# Binding a hydrophobic patch ringed with charge on a TusA homolog

Hydrophobic and charged side chains lay close together at this site on a sulfurtransferase TusA homolog from Chromatiaceae. The chemical problem was to cover the nonpolar surface while leaving the surrounding charges either paired or in water.

Target sequence: MSIVNYDIAIDATGLACPLPLLRIRKALAILEEGQVLYATATDPDSLRDIQAFSRITKNDLLESYEKESKYHFIIRKGTRTK

Starting minibinder, 66 residues: HPKSPAELRVDIRALLAEIRRLGDPVGLEIWSGLYDDLIANGGSRLELRDLARMIAKYVRKARAAQ

Predicted structure:
Amino acid sequence: MSIVNYDIAIDATGLACPLPLLRIRKALAILEEGQVLYATATDPDSLRDIQAFSRITKNDLLESYEKESKYHFIIRKGTRTK
Amino acid sequence: HPKSPAELRVDIRALLAEIRRLGDPVGLEIWSGLYDDLIANGGSRLELRDLARMIAKYVRKARAAQ
Repeated sequence: MSIVNYDIAIDATGLACPLPLLRIRKALAILEEGQVLYATATDPDSLRDIQAFSRITKNDLLESYEKESKYHFIIRKGTRTK
Repeated sequence: HPKSPAELRVDIRALLAEIRRLGDPVGLEIWSGLYDDLIANGGSRLELRDLARMIAKYVRKARAAQ
């Protein structure tokens, strides 16, 4: 169960990589620093890809878990390098 | 022999060129955007390695689907 509220949710289930990353990046672009994205995906590559994506883009992957045959991600918008 | 950051940047740019050659504008937008973000953030060797591996996996899948 997610322990955080979120500001926006996206559904990337049924999409093959890299489409889940595209949707996540677009959603994070409209969020302000500190706001939270909830994302779901089914492509198993999403687990590693979203972890690496969060590190590269300096966003916080607060949670990742598998439930009901979906992968769930809680990502907090971080500060971009100036 | 672990690759240097400079060698990893060369590898990533070659992978991005391959995505362009495959005619994949969505993949190119995503992966080139991530690369640009990484460089702007100081791009550590480990981060460059991770990105190169993600893109290489993607290119392998895209070529297999041809």

All structures and outcomes here were predicted computationally, and none was checked by experiment.

The binder presented helices 2 and 3 to a patch formed by target P18, L21, L22, F53 and I56. Around it stood the target's basic R25, R48, R55, K58 and R80 and its acidic D45 and D49. Each round made one substitution in the running best, which was replaced only when a variant outranked it.

## Round 1: D50V

Predicted binding by the D50V variant trailed that of the running best, the starting design. On binder helix 3, D50 had formed a salt bridge with target R55, whereas valine leaned against target I56. Binder K57 also came close to the like charge of target R48. The hydrophobic contact apparently did not repay these changes.

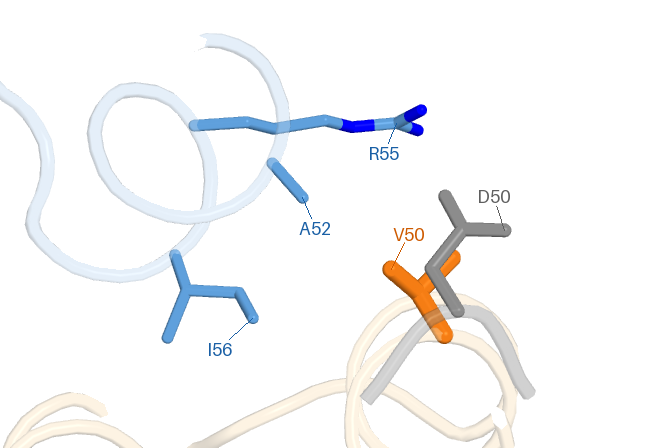
D50V near target A52, R55 and I56, with the old side chain gray, the new one orange and target residues blue. Here and below, any dashes link polar atoms that lie close in one sampled model; the text counts only contacts that most of the models share.

## Round 2: K61Y

With K61Y, predicted affinity was about unchanged. The helix 3 lysine had paired with target D45, while tyrosine rested on target L19, and binder D37 lost its salt bridge to target R25. New packing may have offset the lost ion pairs. K61 stayed.

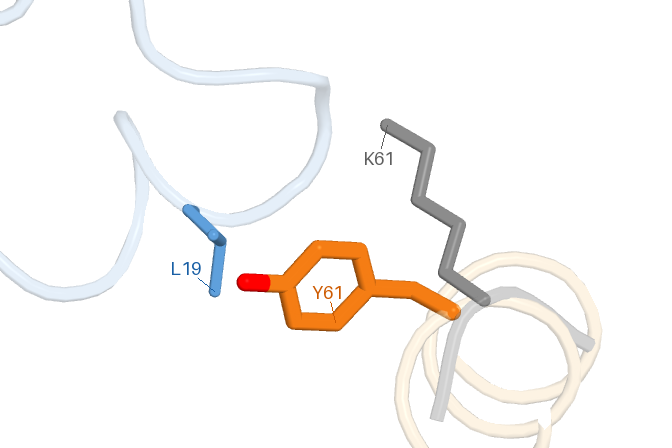
K61Y beside target L19, with the old binder laid onto the new pose.

## Round 3: L34E

The modelled interface for L34E was worse than that of the running best. From helix 2, L34 had packed against target F53. The variant could not be placed reliably, so its contacts were unknown, but stripping water from a carboxylate beside a hydrophobic patch would probably be costly.

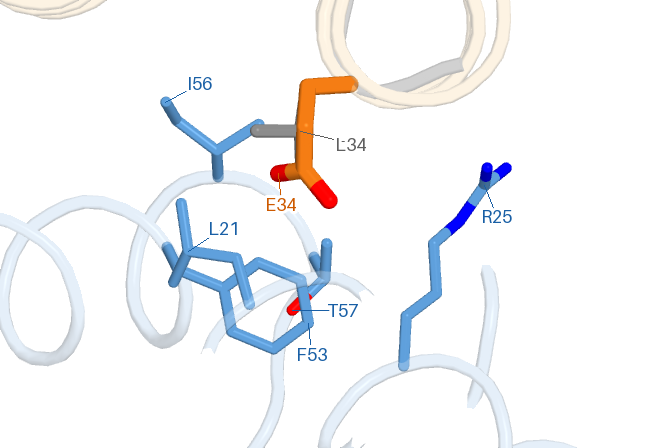
L34E laid onto the earlier design's pose, near target L21, R25, F53 and I56.

## Round 4: E47D

Predicted binding by the E47D variant surpassed that of the running best. The helix 3 glutamate had reached to target K58. Aspartate, a methylene shorter, paired with target R55 and lay against target I56. Binder L34 also took over from L51 in contacting I56, while binder K57 lost its salt bridge to target D49. The shorter acid seemed to seat better against the target helix, and E47D was carried forward.

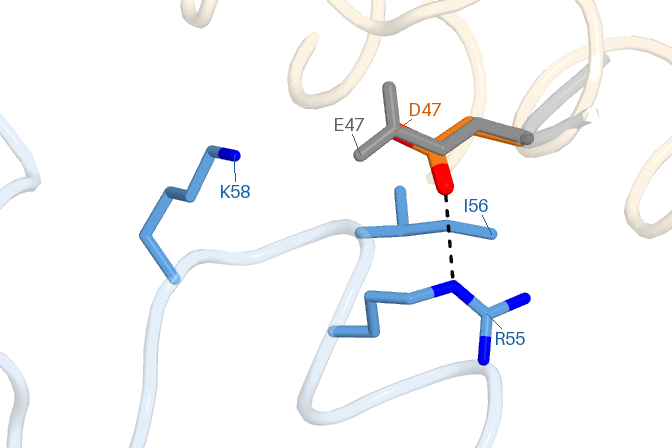
E47D among target R55, I56 and K58.

## Round 5: G33Q

Next came G33Q, which neither clearly raised nor lowered the computed affinity. The helix 2 glycine had only grazed target R25, while glutamine packed along it and made a hydrogen bond. The cost of ordering and desolvating a flexible amide may have cancelled the gain, and glycine remained.

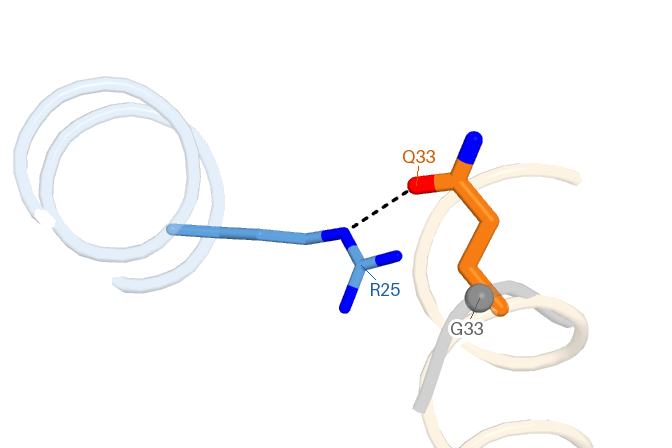
G33Q beside target R25.

## Round 6: N41D

For N41D, the predicted interface was poorer. In the running best, N41 on helix 2 hydrogen-bonded to the backbone of target I56 and rested against target K58. Aspartate instead formed a salt bridge with target R80, and binder K57 regained target D49. Those ion pairs apparently did not make up for the amide, which can donate a hydrogen bond where a carboxylate cannot.

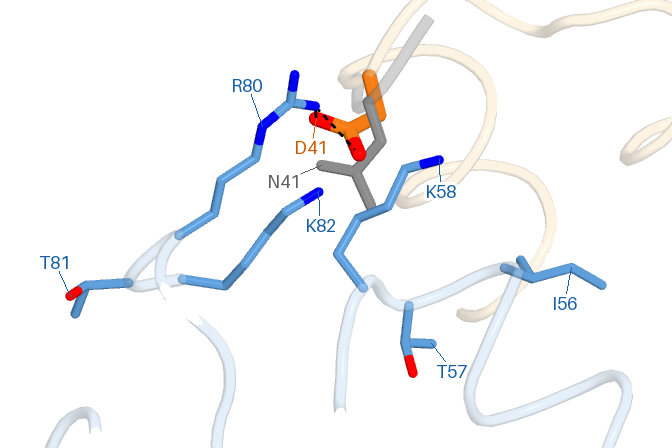
N41D near target I56, K58 and R80.

## Round 7: L34V

The L34V variant fell behind the running best in predicted binding. Leucine had covered target F53 and I56, but valine only brushed them, along with target R25 and T57. Binder N41 lost its backbone hydrogen bond, although binder M54 reached target F53 and binder K57 paired with target D49. Valine was probably too short to fill the space.

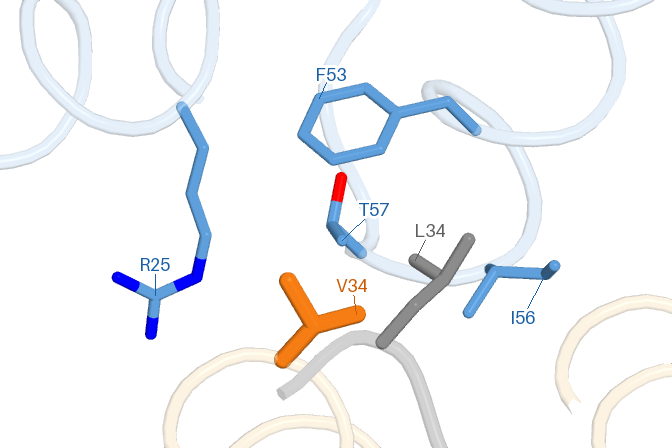
L34V facing target R25, F53, I56 and T57.

## Round 8: L34Y

With L34Y, predicted affinity was lowered sharply. Tyrosine kept leucine's contact with target F53 but gave up I56, packing instead against target L21 and R25 and hydrogen-bonding to the L21 backbone. Despite the new contacts, a rigid ring with a polar tip seemed to fit this space poorly.

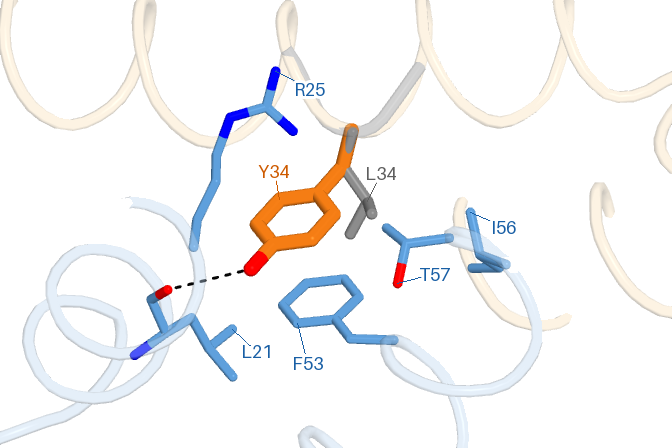
L34Y among target L21, R25, F53 and I56.

## Round 9: L38R

The computed interface for L38R ranked below that of the running best. Arginine preserved this helix 2 position's contact with target I56 but brought a positive charge close to target K58. Repulsion plausibly contributed to the loss, even though binder K57 recovered its salt bridge to target D49.

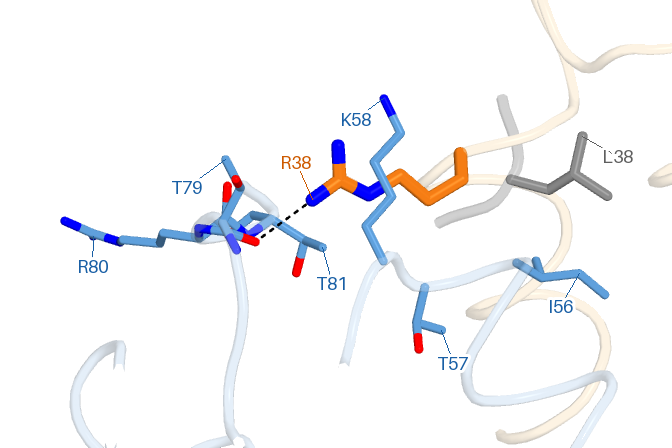
L38R near target I56, K58 and R80.

## Round 10: L34F

Binding by the L34F variant was predicted to trail that of the running best. Like tyrosine, phenylalanine lay against target L21, R25 and F53 and abandoned I56. Binder D47 gained a salt bridge to target K58, but binder N41 lost its backbone hydrogen bond. Hydrophobicity alone appeared insufficient at position 34, where leucine's shape also seemed to matter.

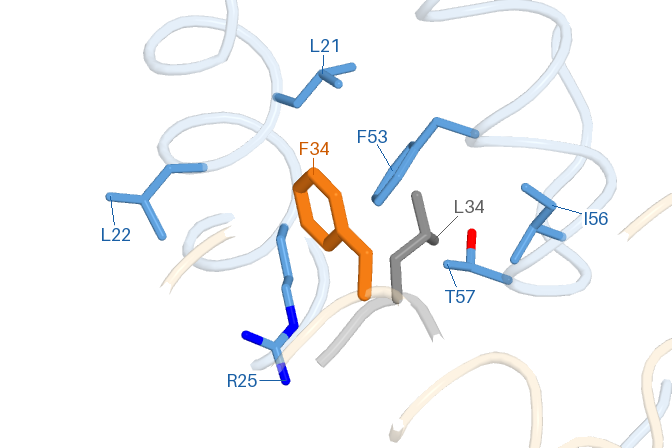
L34F among target L21, R25, F53 and I56.

## Round 11: N41H

The N41H substitution lowered the expected affinity. Histidine packed against target T57 and K58 and hydrogen-bonded to the target backbone at T81 in place of I56. Binder L51 and K57 regained target I56 and D49, respectively. A bond to the target's terminal loop may have been worth less than asparagine's bond to the helix.

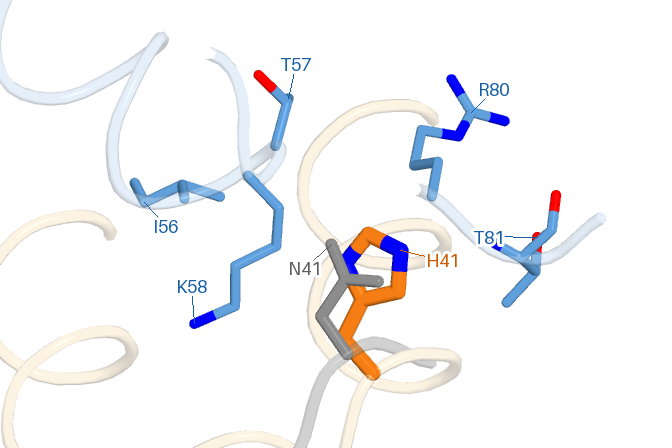
N41H near target I56, T57, K58 and T81.

## Round 12: N41R

The interface modelled for N41R was weaker than that of the running best. Arginine still touched target K58 but lacked the backbone hydrogen bond and approached the like charge of target R80. Binder L51 replaced L34 against target I56, and binder K57 paired with target D49. Aspartate, histidine and arginine had all forfeited the bond to the I56 backbone, suggesting a shared cause.

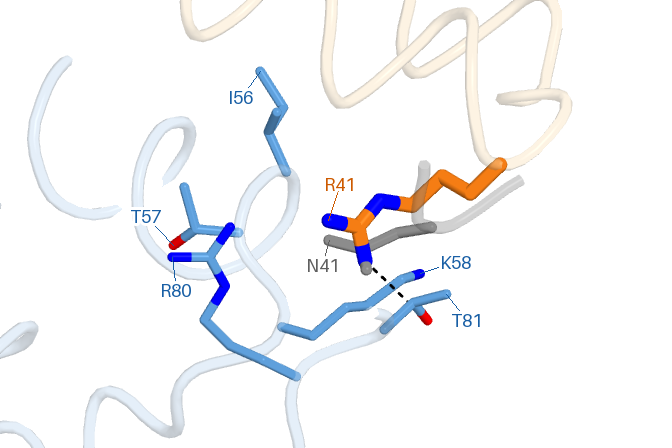
N41R near target I56, K58 and R80.

## Round 13: K57R

Predicted binding by the K57R variant exceeded that of the running best. The helix 3 lysine had paired only with target D45. Arginine packed against D45 and formed salt bridges with both it and target D49, presumably because its broad guanidinium group could span acids a helical turn apart. K57R joined E47D in the running best.

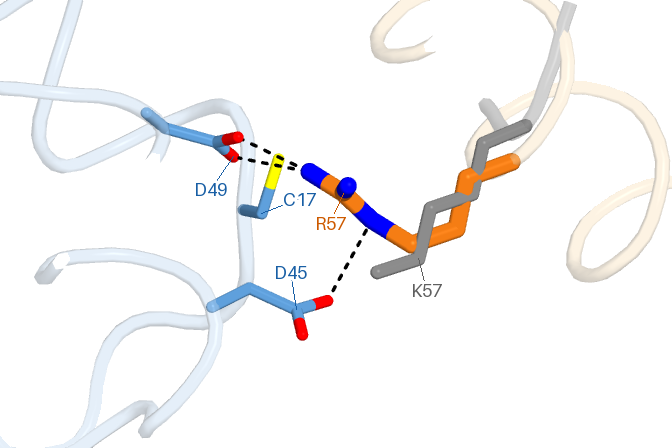
K57R beside target C17, D45 and D49.

## Round 14: D47Y

With D47Y, computed affinity dropped steeply. Aspartate had paired with target R55 and touched target I56, whereas tyrosine merely lay against R55. Binder L51 picked up I56, and binder R57 stopped packing against target D45. The position seemed to need a compact acid, though charge and size had changed together.

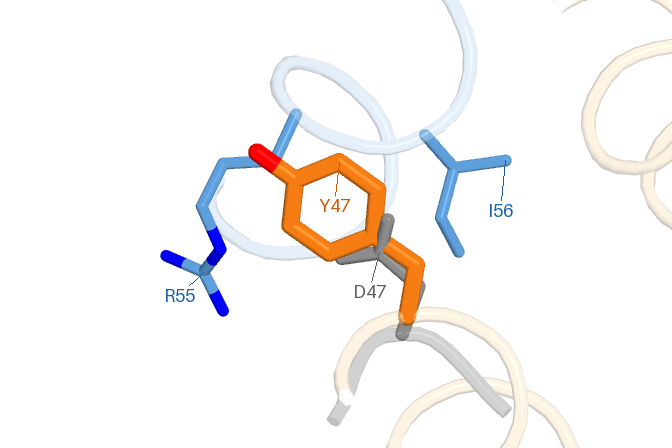
D47Y beside target R55 and I56.

## Round 15: M54E

The predicted interface for M54E was far worse than that of the running best. Methionine on helix 3 had rested against target D49, while glutamate paired with target R48 and touched A52. Binder V26, D47 and R57 gained contacts, but binder W31 left target C17 and P18, and binder N41 lost its backbone hydrogen bond. An acid so near target D49 may have unsettled the wider interface.

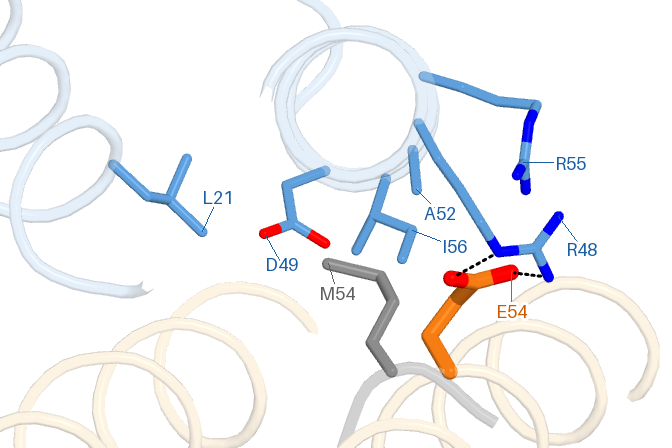
M54E near target R48, D49 and A52.

## Round 16: D50N

Predicted binding by the D50N variant resembled that of the running best. Asparagine gave up the salt bridge to target R55 and scarcely reached target A52, while binder L51 gained target I56. That salt bridge therefore looked dispensable, and its loss alone was unlikely to explain D50V. Aspartate was retained.

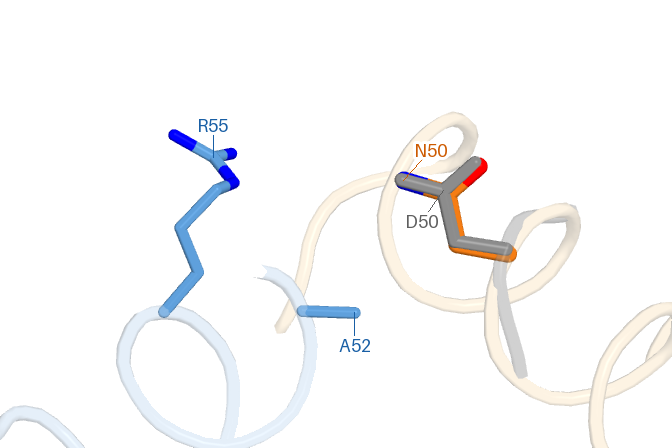
D50N beside target A52 and R55.

## Round 17: L38M

The L38M substitution greatly lowered the predicted affinity. Methionine contacted target I56 as leucine had, but binder N41 lost its hydrogen bond to that residue's backbone. Branched leucine may have fitted better than the flexible chains of either methionine or arginine, although the contacts did not explain so large a drop.

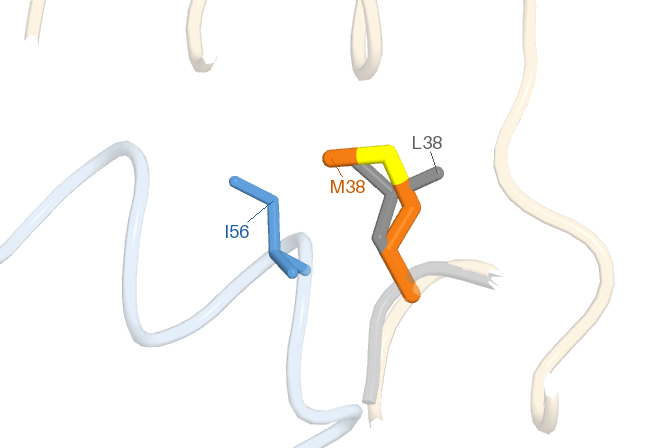
L38M against target I56.

## Round 18: D50L

For D50L, the computed interface was worse than that of the running best. Leucine only grazed target R55, aspartate's former partner. Binder L46 and L51 gained packing, but binder W31 lost target C17, and binder R57 lost its hold on target D45. Taken with valine and asparagine, this suggested a preference for a small polar residue.

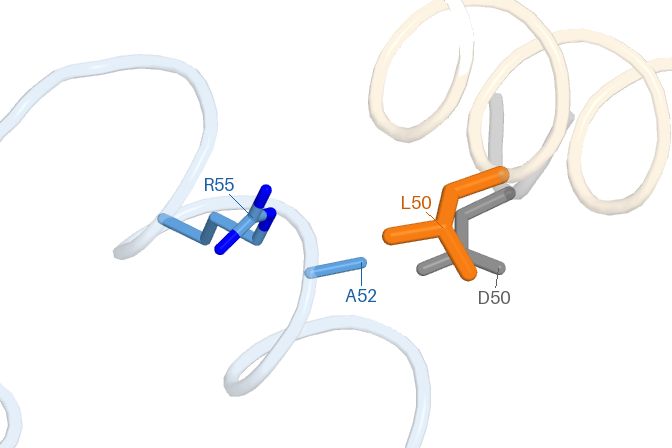
D50L beside target A52 and R55.

## Round 19: I30F

Predicted binding by the I30F variant far surpassed that of the running best. Isoleucine on helix 2 had covered target P18 and L22, and phenylalanine extended that cover to target L21 and F53. The backbone of binder G33 gained a hydrogen bond to target R25, binder D37 paired with target R80, and binder R57 packed against target R48, while binder W31 relinquished target C17 and L21. The ring probably filled the hydrophobic patch more completely, and I30F was kept.

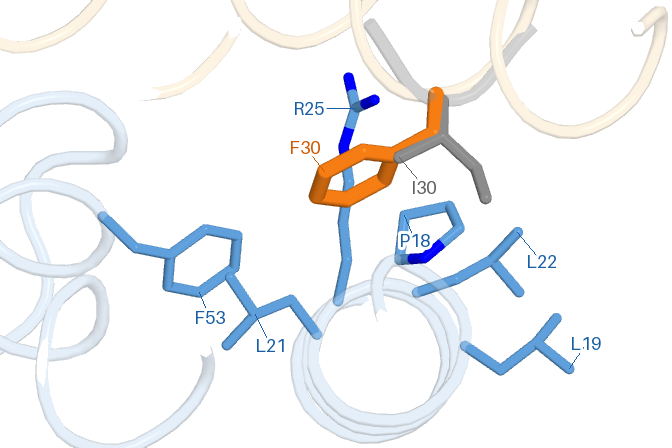
I30F among target P18, L21, L22 and F53.

## What the predictions favored

The best design combined I30F, E47D and K57R. It ranked far above the start, with a confidently predicted interface.

Final sequence: HPKSPAELRVDIRALLAEIRRLGDPVGLEFWSGLYDDLIANGGSRLDLRDLARMIARYVRKARAAQ

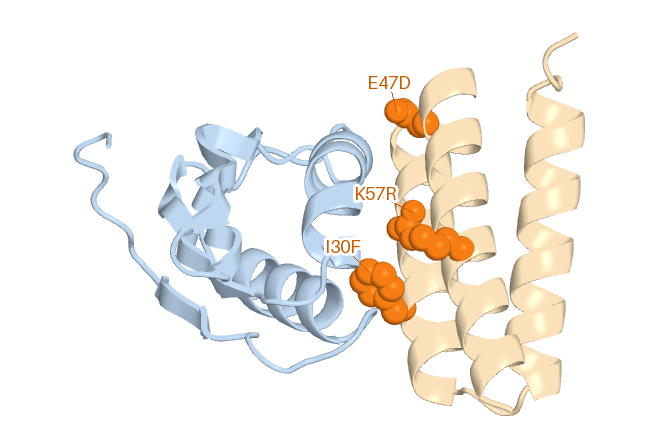
The final complex, with the target pale blue, the binder pale orange and the I30F, E47D and K57R side chains as orange spheres.

The predictions favored a closely fitted hydrophobic center: phenylalanine at binder position 30 over target P18, L21, L22 and F53, leucine at 34 against target F53 and I56, and leucine at 38 against I56. Binder M54 fared much better than an acid. Binder W31 and Y58 covered the target loop around P18, but were never varied.

At the rim, they favored asparagine at binder position 41 to bond with the target I56 backbone, a short acid at 47 for target R55, and arginine at 57 to span target D45 and D49. Binder D37, also unvaried, paired with target R25 and R80. Binder position 50 accepted aspartate or asparagine, while 33 tolerated glutamine and 61 tyrosine.

The binder changes they disfavored were smaller, aromatic or acidic residues at 34, long flexible chains at 38, replacements that broke the backbone bond at 41, tyrosine at 47, aliphatic residues at 50 and an acid at 54.